Q: What are the two sequences?

A: The target is a CHRD domain-containing protein from Acetobacteraceae, possibly just one domain of it: MPLSGAQQVPPLQIPGGGTAKLTYDPSTRVVTWSITYSGLSSPVTMAHFHGPVPEGKNAPVVLWLTKRNELGPSPITGRATLTPAQAEQFTKGLWYVNVHTQDNPAGEIRGQVVWPKA

The starting binder is an antibody Fv: VH: QVQLVESGGGLVKPGGSLRLSCVSSGFTIGYYLISWVRQAPGGGLEWVANILPNEGLDYYVDSVKGRFTSSRDNTKNSLFLQLNSLRAEDTGIYYCTRLQSRLYNWGQGTLVTVSS VL: DVVLTQSPLSLPVILGQPASISCRSSQSLPKSLGPYFFNWFQQRPGQSPRRLIYKGSNRDSGVPERFSGSGSGTDFTLEISRVEAEDVGIYYCMQLLVFSSTFGQGTKVEIK

Modelled complex:
Amino acid sequence: MPLSGAQQVPPLQIPGGGTAKLTYDPSTRVVTWSITYSGLSSPVTMAHFHGPVPEGKNAPVVLWLTKRNELGPSPITGRATLTPAQAEQFTKGLWYVNVHTQDNPAGEIRGQVVWPKA
Amino acid sequence: QVQLVESGGGLVKPGGSLRLSCVSSGFTIGYYLISWVRQAPGGGLEWVANILPNEGLDYYVDSVKGRFTSSRDNTKNSLFLQLNSLRAEDTGIYYCTRLQSRLYNWGQGTLVTVSS
Amino acid sequence: DVVLTQSPLSLPVILGQPASISCRSSQSLPKSLGPYFFNWFQQRPGQSPRRLIYKGSNRDSGVPERFSGSGSGTDFTLEISRVEAEDVGIYYCMQLLVFSSTFGQGTKVEIK
Repeated sequence: MPLSGAQQVPPLQIPGGGTAKLTYDPSTRVVTWSITYSGLSSPVTMAHFHGPVPEGKNAPVVLWLTKRNELGPSPITGRATLTPAQAEQFTKGLWYVNVHTQDNPAGEIRGQVVWPKA
Repeated sequence: QVQLVESGGGLVKPGGSLRLSCVSSGFTIGYYLISWVRQAPGGGLEWVANILPNEGLDYYVDSVKGRFTSSRDNTKNSLFLQLNSLRAEDTGIYYCTRLQSRLYNWGQGTLVTVSS
Repeated sequence: DVVLTQSPLSLPVILGQPASISCRSSQSLPKSLGPYFFNWFQQRPGQSPRRLIYKGSNRDSGVPERFSGSGSGTDFTLEISRVEAEDVGIYYCMQLLVFSSTFGQGTKVEIK
């Protein structure tokens, strides 16, 4: 799924972007992520899933994609087991990925989770 | 037009508490990292805290961890720093600041005096 | 904790001559990323601090061209190409990182 400044709320006009590759196993509720990015304004400070909200709204942090006290690596990778409530929100597309940078602490590039219908 | 204004300073005895306020005008405070900085009389600048846009993402200098906490009221474009268990070494002028990249705002400061 | 060490701590200067202040961080950052976090401030006697330089080398609005910042990794320098009487005061470097920020101890600049 693409990550861009245009998907921020309010939208940012910035040259950088990224891609979030997500996998999800419904039987185990395990999500994995691999986030690549380029052309950002400043170092990545953190990245998260946020929700639950539809596209075009801002929401609190639900799950950390980076470690709390470290600059974000490239790529950002990891895995987590979702609770049943989290899995429901995730599969309904109510989460978004947000990548925060030193210059854009509220977020620089964003993408809504798109989950194929079962 | 664009500014940060601190308030809530005062004289308090050791062990006491104060609540500092930081109100912005000309920008939405909830989108930005705000740093608290203090300066003791005749002393240098000391970073106190970074208050991030997202709830629960605040960072503090070690000497105030567990004693200082923060909150936001985005409906009032305000940020608060709760100072508890105050000590004489916490005396100084406290500034709220926006220091990110080109964006620069530094409040006028509010004086906190911790004395018997 | 990150420590910024400024050198010198006291800097007597001659009007019209260059001056230089260094700042060393105890925290190792990738060399290309270091400048993103470094700032320089000036505090004139009796005044609030004023930012001179952000992101290692960018002058703030209204800052004279005689001030320049440089550096990478853990070592940063503020230079004044020709000192003027109004440059008297205390200068601080600052590392601004979301997780932890810190100031140097200050360098007092005064006219000989």

Q: Where do they meet?

A: The site is mostly loops, with some strand residues. Binder residues are marked HC (heavy chain) or LC (light chain) and numbered sequentially along each chain; unmarked residues are the target's. The heavy chain touches Pro10, Met46, Trp64, Arg68, Pro105 and Ala106. The light chain covers Ser42, Pro43, Thr45, Arg68 through Leu71, and Gln102, and LC Lys55 forms a salt bridge with Asp103. Every structure and binding effect here is computed, and none is measured.

Q: How does HC p.Gly56Glu with HC p.Leu57Ala affect binding strength?

A: Predicted strength is essentially unaffected. In CDR-H2, HC Gly56 has no stable partner, and glutamate only grazes Val61, Trp64 and Arg68, forming no salt bridge. HC Ala57 still rests against Trp64, as leucine does, so that contact seems to need little bulk. The starting sequence remains the working design.

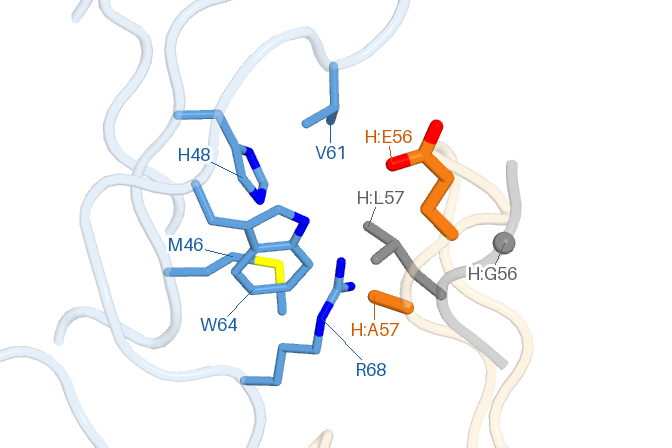
HC p.Leu57Ala and HC p.Gly56Glu near target Val61, Trp64 and Arg68, with old side chains gray, new ones orange and target residues blue. Throughout, dashed lines are the polar contacts of just the one model drawn; the text counts only contacts that most of the models share.

Q: Would you keep or drop HC p.Leu33Ile with HC p.Tyr59Phe?

A: Either way; predicted binding hardly shifts. In CDR-H1, HC Ile33 meets Pro105 as leucine does. Removing the hydroxyl of HC Tyr59 in CDR-H2 costs a hydrogen bond to the Arg68 backbone. The phenylalanine lies against Met46, while HC Leu52 leaves it. These changes may cancel, and neither replacement is retained.

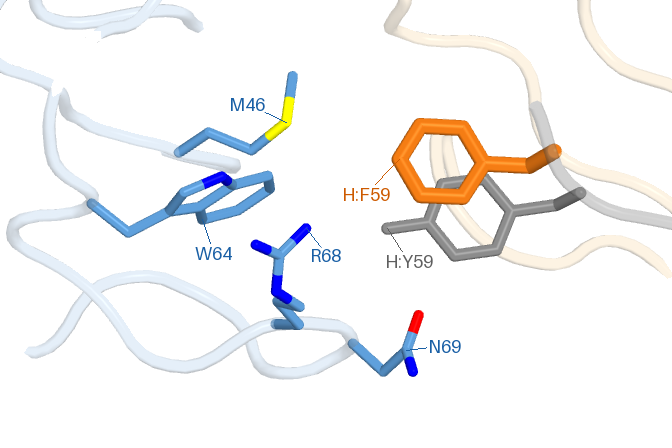
HC p.Tyr59Phe with target Met46, Trp64, Arg68 and Asn69.

Q: Is LC p.Phe37Tyr with LC p.Leu96Tyr affinity-enhancing, affinity-reducing or neutral?

A: Neutral, as modelled. In CDR-L1, LC Tyr37 keeps the ring's contacts with Pro43, Leu71 and Gln102. In CDR-L3, LC Tyr96 keeps a hydrogen bond to Gln102 through its own backbone, which needs no particular side chain. HC Pro53 slips off Pro105. The working design stands.

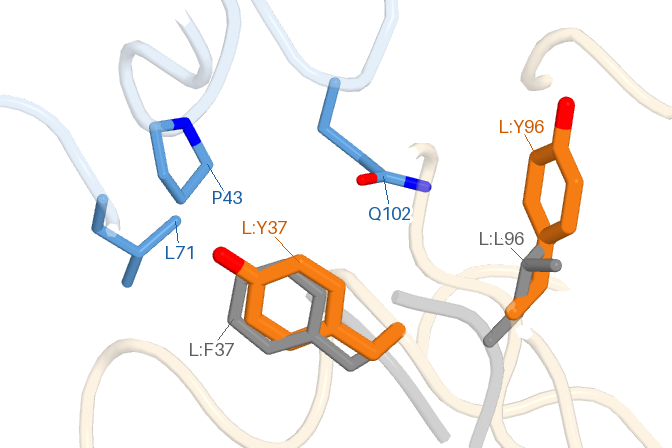
LC p.Phe37Tyr and LC p.Leu96Tyr with target Pro43, Leu71 and Gln102.

Q: True or false: LC p.Phe99Glu changes binding very little.

A: True, in this prediction. LC Phe99 in CDR-L3 spreads across Thr45 and Arg68 through Leu71. Glutamate touches Met46 and Arg68 and hydrogen-bonds to the Asn69 backbone. CDR-H2 also rearranges, losing contacts with Met46, Trp64 and Pro105 but gaining Pro60 and a hydrogen bond to the Ala106 backbone. The new contacts may offset the missing ring. Phenylalanine stays.

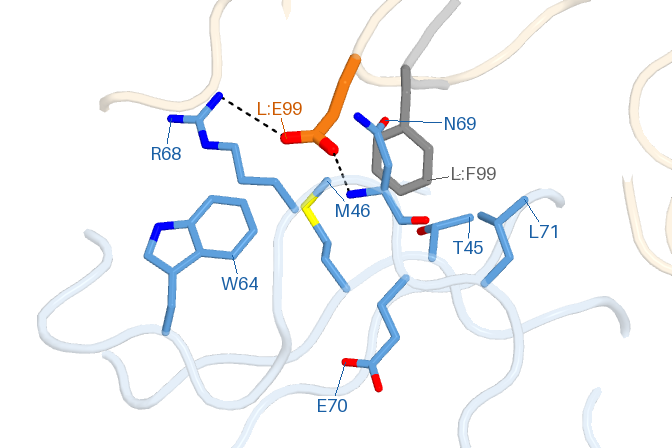
LC p.Phe99Glu with target Thr45, Met46, Arg68, Asn69 and Leu71.

Q: With LC p.Leu97Arg, is binding tightened or loosened?

A: Loosened, by the look of the model. LC Leu97 in CDR-L3 brushes Leu71 and Gln102, whereas arginine brushes only Gln102. LC Phe99 also loses Thr45, and HC Pro53 loses Pro105. A long, charged side chain may unsettle the loop without finding a partner of its own. It is discarded.

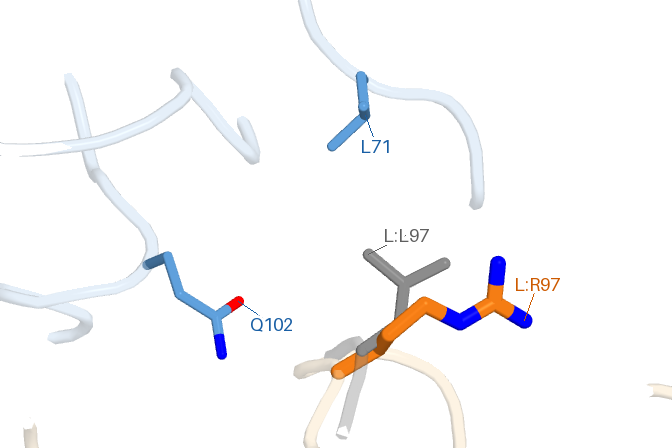
LC p.Leu97Arg with target Leu71 and Gln102.

Q: What is the impact of LC p.Leu33Asn with LC p.Tyr36Arg?

A: Computed binding strength stays about level. In CDR-L1, asparagine gives up the nonpolar contact between LC Leu33 and Pro43. LC Arg36 preserves the tyrosine's contacts with Ser42 and Pro43 and adds a hydrogen bond to the Ser41 backbone, while LC Val98 gains a backbone hydrogen bond to Gln102. Gains and losses plausibly balance, and the pair is set aside.

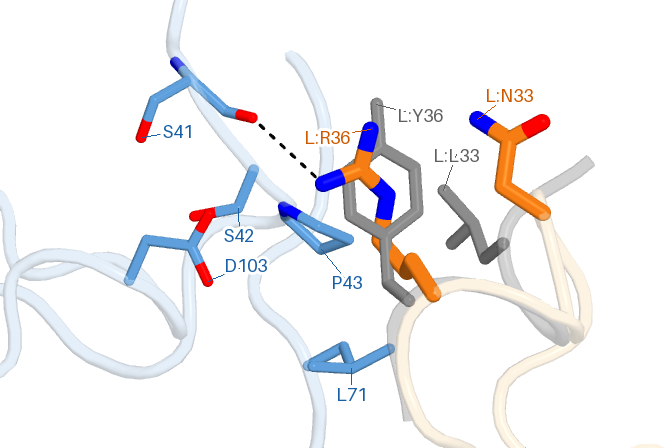
LC p.Tyr36Arg and LC p.Leu33Asn with target Ser41, Ser42 and Pro43.

Q: Keep or drop LC p.Phe99Asn?

A: Drop it; predicted binding suffers badly. The ring's broad contact with Thr45 and the Arg68 to Leu71 stretch gives way to just a hydrogen bond with Asn69. Asparagine is shorter than glutamate and apparently cannot reach enough surface to compensate.

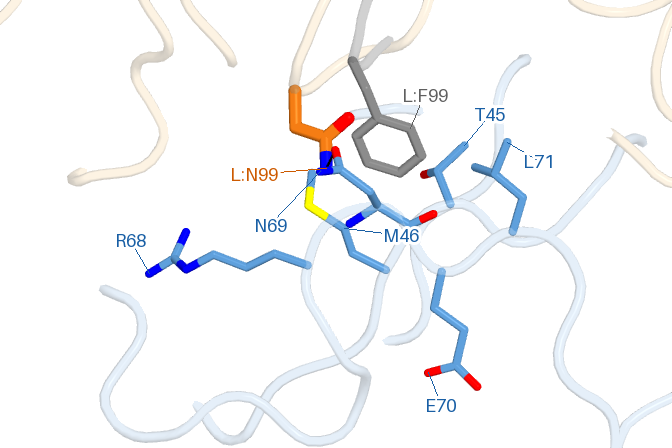
LC p.Phe99Asn with target Thr45, Arg68, Asn69, Glu70 and Leu71.

Q: How would you classify LC p.Tyr36Leu with LC p.Phe99Asp?

A: Strongly affinity-reducing, by prediction, and it is discarded. The variant removes the rings lying against Ser42 and Pro43 and against the Arg68 to Leu71 stretch. It has no reliable modelled placement, so its contacts cannot be described. Aspartate is short like asparagine, which makes it a suspect, but the two replacements cannot be separated.

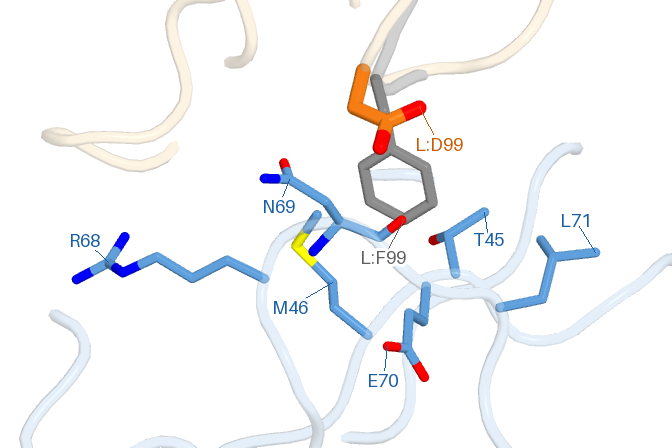
LC p.Phe99Asp, overlaid on the earlier design's pose, with target Thr45, Arg68, Asn69 and Leu71.

Q: True or false: LC p.Leu96Asp makes little difference to binding.

A: False; predicted binding improves. LC Asp96 keeps the backbone hydrogen bond to Gln102 and adds another through its side chain, a natural pairing of carboxylate and amide that leucine cannot offer. Elsewhere, HC Glu55 gains Pro60 and HC Leu57 gains Met46, while HC Pro53 loses Pro105. The benefit could come from either region. This becomes the working design.

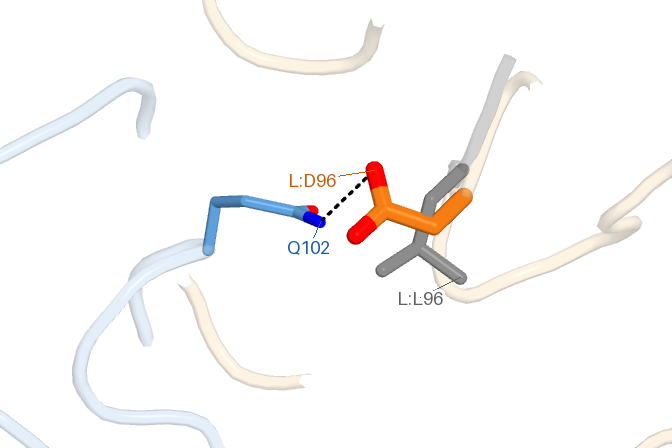
LC p.Leu96Asp with target Gln102.

Q: Does HC p.Asn54Asp with LC p.Gly34Ile tighten or loosen binding?

A: It tightens it, going by the model, and both replacements carry forward. In CDR-H2, HC Asp54 only skims His50, His100, Pro105 and Ala106, much as asparagine does, trading Asn98 for Ala59. LC position 34 in CDR-L1 has no lasting target contact before or after. LC Leu29 gains Leu71 and LC Phe99 gains Met46, but the heavy chain loses its new Pro60 and Met46 contacts and a hydrogen bond to Asp103. The effect may be indirect, and neither replacement can be credited alone.

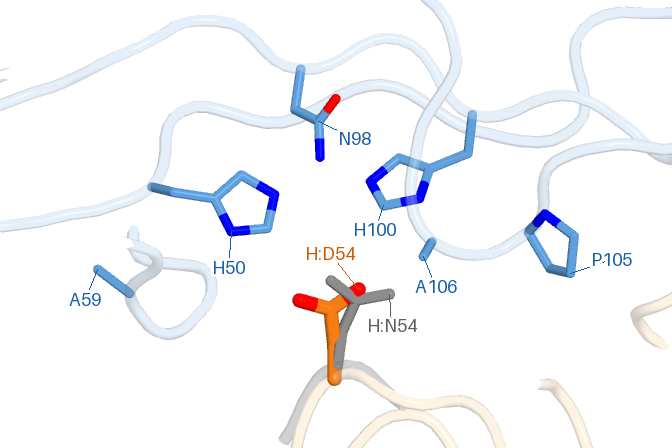
HC p.Asn54Asp with target His50, Ala59, His100, Pro105 and Ala106.

Q: What does HC p.Leu52Ile do to binding strength?

A: Predicted strength decreases. HC Leu52 in CDR-H2 sits against Met46, but isoleucine loses that contact and merely grazes Pro105. The two are equally large and similarly nonpolar, so isoleucine's branching nearer the backbone is the likely problem. Leucine stays.

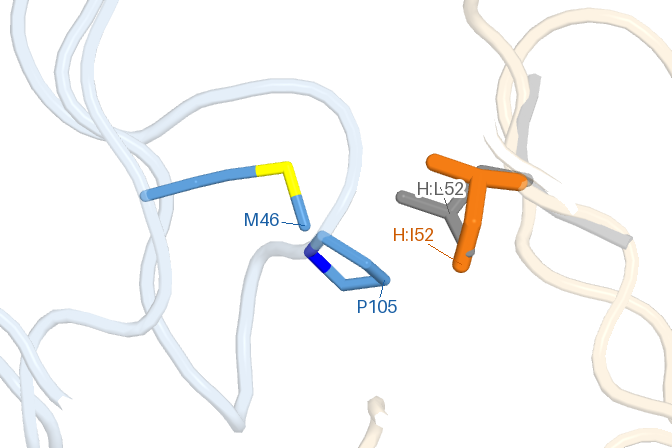
HC p.Leu52Ile with target Met46 and Pro105.

Q: Would you keep or drop LC p.Phe99Glu in the present working design?

A: Drop it; binding is expected to suffer. Here the ring covers Thr45, Met46, Asn69, Glu70 and Leu71. Glutamate keeps Met46 and bonds to the Asn69 backbone, but its earlier Arg68 contact and the CDR-H2 gains are not seen. HC Leu57 loses Trp64, and new contacts from LC Leu33 and LC Val98 apparently fall short. A replacement tolerated in one background can be costly in another.

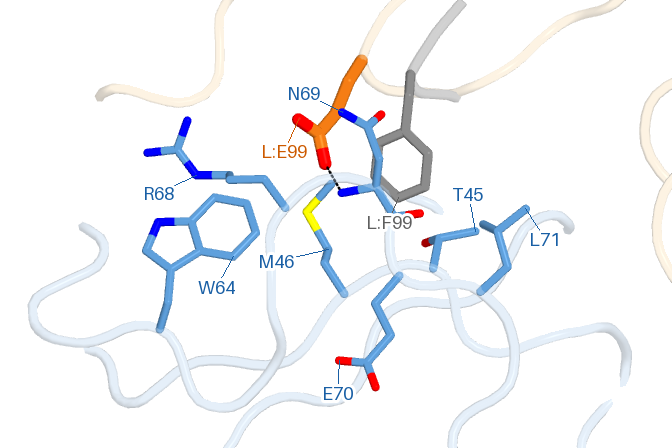
LC p.Phe99Glu with target Thr45, Met46, Asn69, Glu70 and Leu71.

Q: Is LC p.Pro35Lys enhancing, reducing or neutral?

A: Neutral, as computed. Neither residue at this CDR-L1 position engages the target consistently. HC Gln100 regains its hydrogen bond to the Asp103 backbone, LC Phe99 exchanges Met46 for Arg68, and HC Leu57 loses Val61, with no clear net effect. Proline stays.

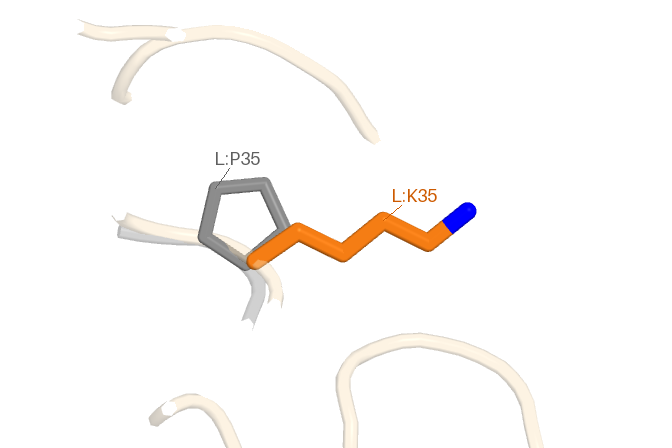
LC p.Pro35Lys, with no target residue close enough to draw.

Q: True or false: HC p.Pro53Leu with HC p.Glu55Asp changes binding very little.

A: False; modelled binding improves, and both enter the working design. In CDR-H2, HC Pro53 touches Ala106, whereas leucine has no steady partner. HC Glu55 has none either, but the shorter aspartate settles against His50 and forms a backbone-to-backbone hydrogen bond with Val61. HC Leu52 moves from Met46 to Pro105 and Ala106, and HC Tyr31 gains Val9, while HC Leu57 leaves Trp64 and HC Tyr59 leaves Met46. Removing proline's constraint may let the loop reseat, though the individual contributions are unknown.

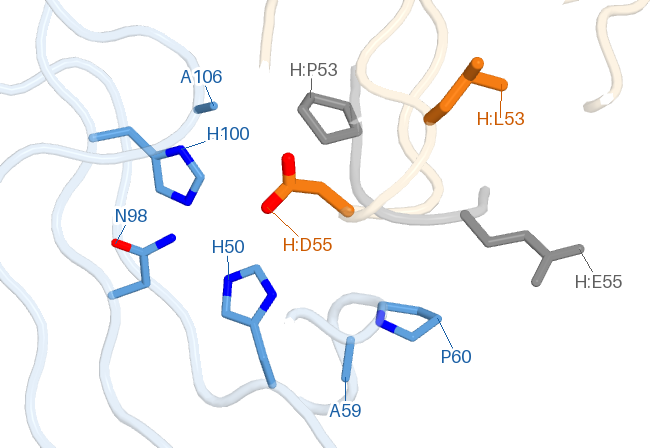
HC p.Glu55Asp and HC p.Pro53Leu, with the old binder overlaid on the new pose, near target His50, Ala59, Pro60 and Ala106.

Q: With LC p.Asp96Tyr, is binding tightened or loosened?

A: Seemingly neither, in the prediction. Tyrosine keeps the backbone hydrogen bond to Gln102 and loses the side-chain one. That extra bond therefore looks dispensable here, which cautions against crediting it alone for aspartate's earlier gain. Aspartate stays.

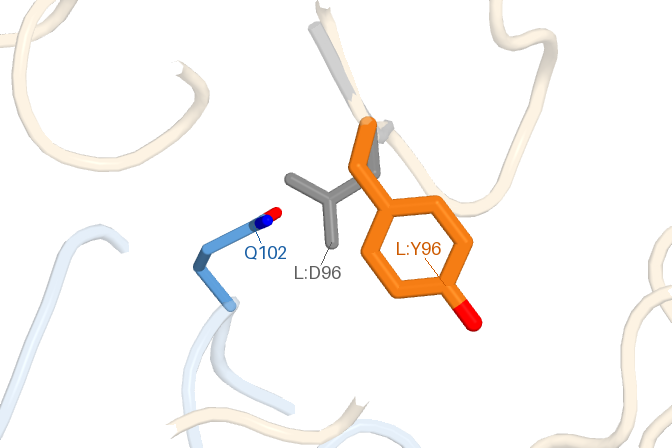
LC p.Asp96Tyr with target Gln102.

Q: Which design is best overall?

A: The working design, carrying HC p.Pro53Leu, HC p.Asn54Asp, HC p.Glu55Asp, LC p.Gly34Ile and LC p.Leu96Asp. Its predicted binding is far better than the start's, and its interface is modelled with confidence. Its sequence is: VH: QVQLVESGGGLVKPGGSLRLSCVSSGFTIGYYLISWVRQAPGGGLEWVANILLDDGLDYYVDSVKGRFTSSRDNTKNSLFLQLNSLRAEDTGIYYCTRLQSRLYNWGQGTLVTVSS VL: DVVLTQSPLSLPVILGQPASISCRSSQSLPKSLIPYFFNWFQQRPGQSPRRLIYKGSNRDSGVPERFSGSGSGTDFTLEISRVEAEDVGIYYCMQDLVFSSTFGQGTKVEIK

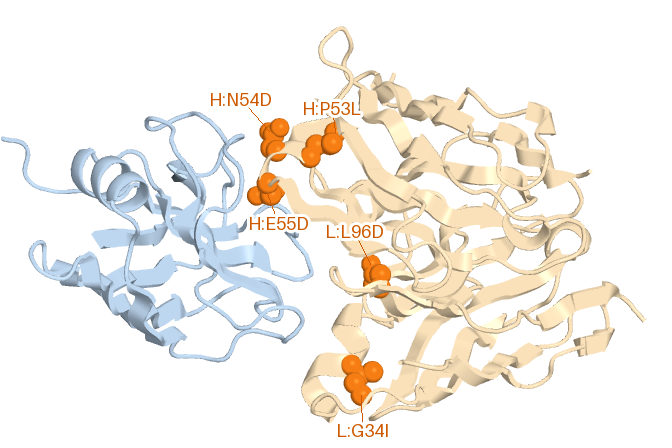
The whole final complex, with the target pale blue, the binder pale orange and side chains that differ from the start as orange spheres.

Q: What does this target want from a binder?

A: The predictions favor broad nonpolar contact with well-placed polar anchors. On the light chain, that means a ring at LC 99 against Met46, Asn69 and Glu70, and another at LC 37 against Pro43, Leu71 and Gln102. LC 96 offers its backbone to Gln102, with aspartate or tyrosine serving about equally. LC Lys55 pairs with Asp103, though no variant tests it.

On the heavy chain, they favor leucine at HC 52 and an aliphatic residue at HC 33, both against Pro105. They also favor CDR-H2 with HC Leu53, HC Asp54 and HC Asp55 together, where the aspartates end up hydrogen-bonding to Asn58 and, backbone to backbone, Val61.

They disfavor isoleucine at HC 52, arginine at LC 97 and, above all, a short polar residue in place of LC Phe99.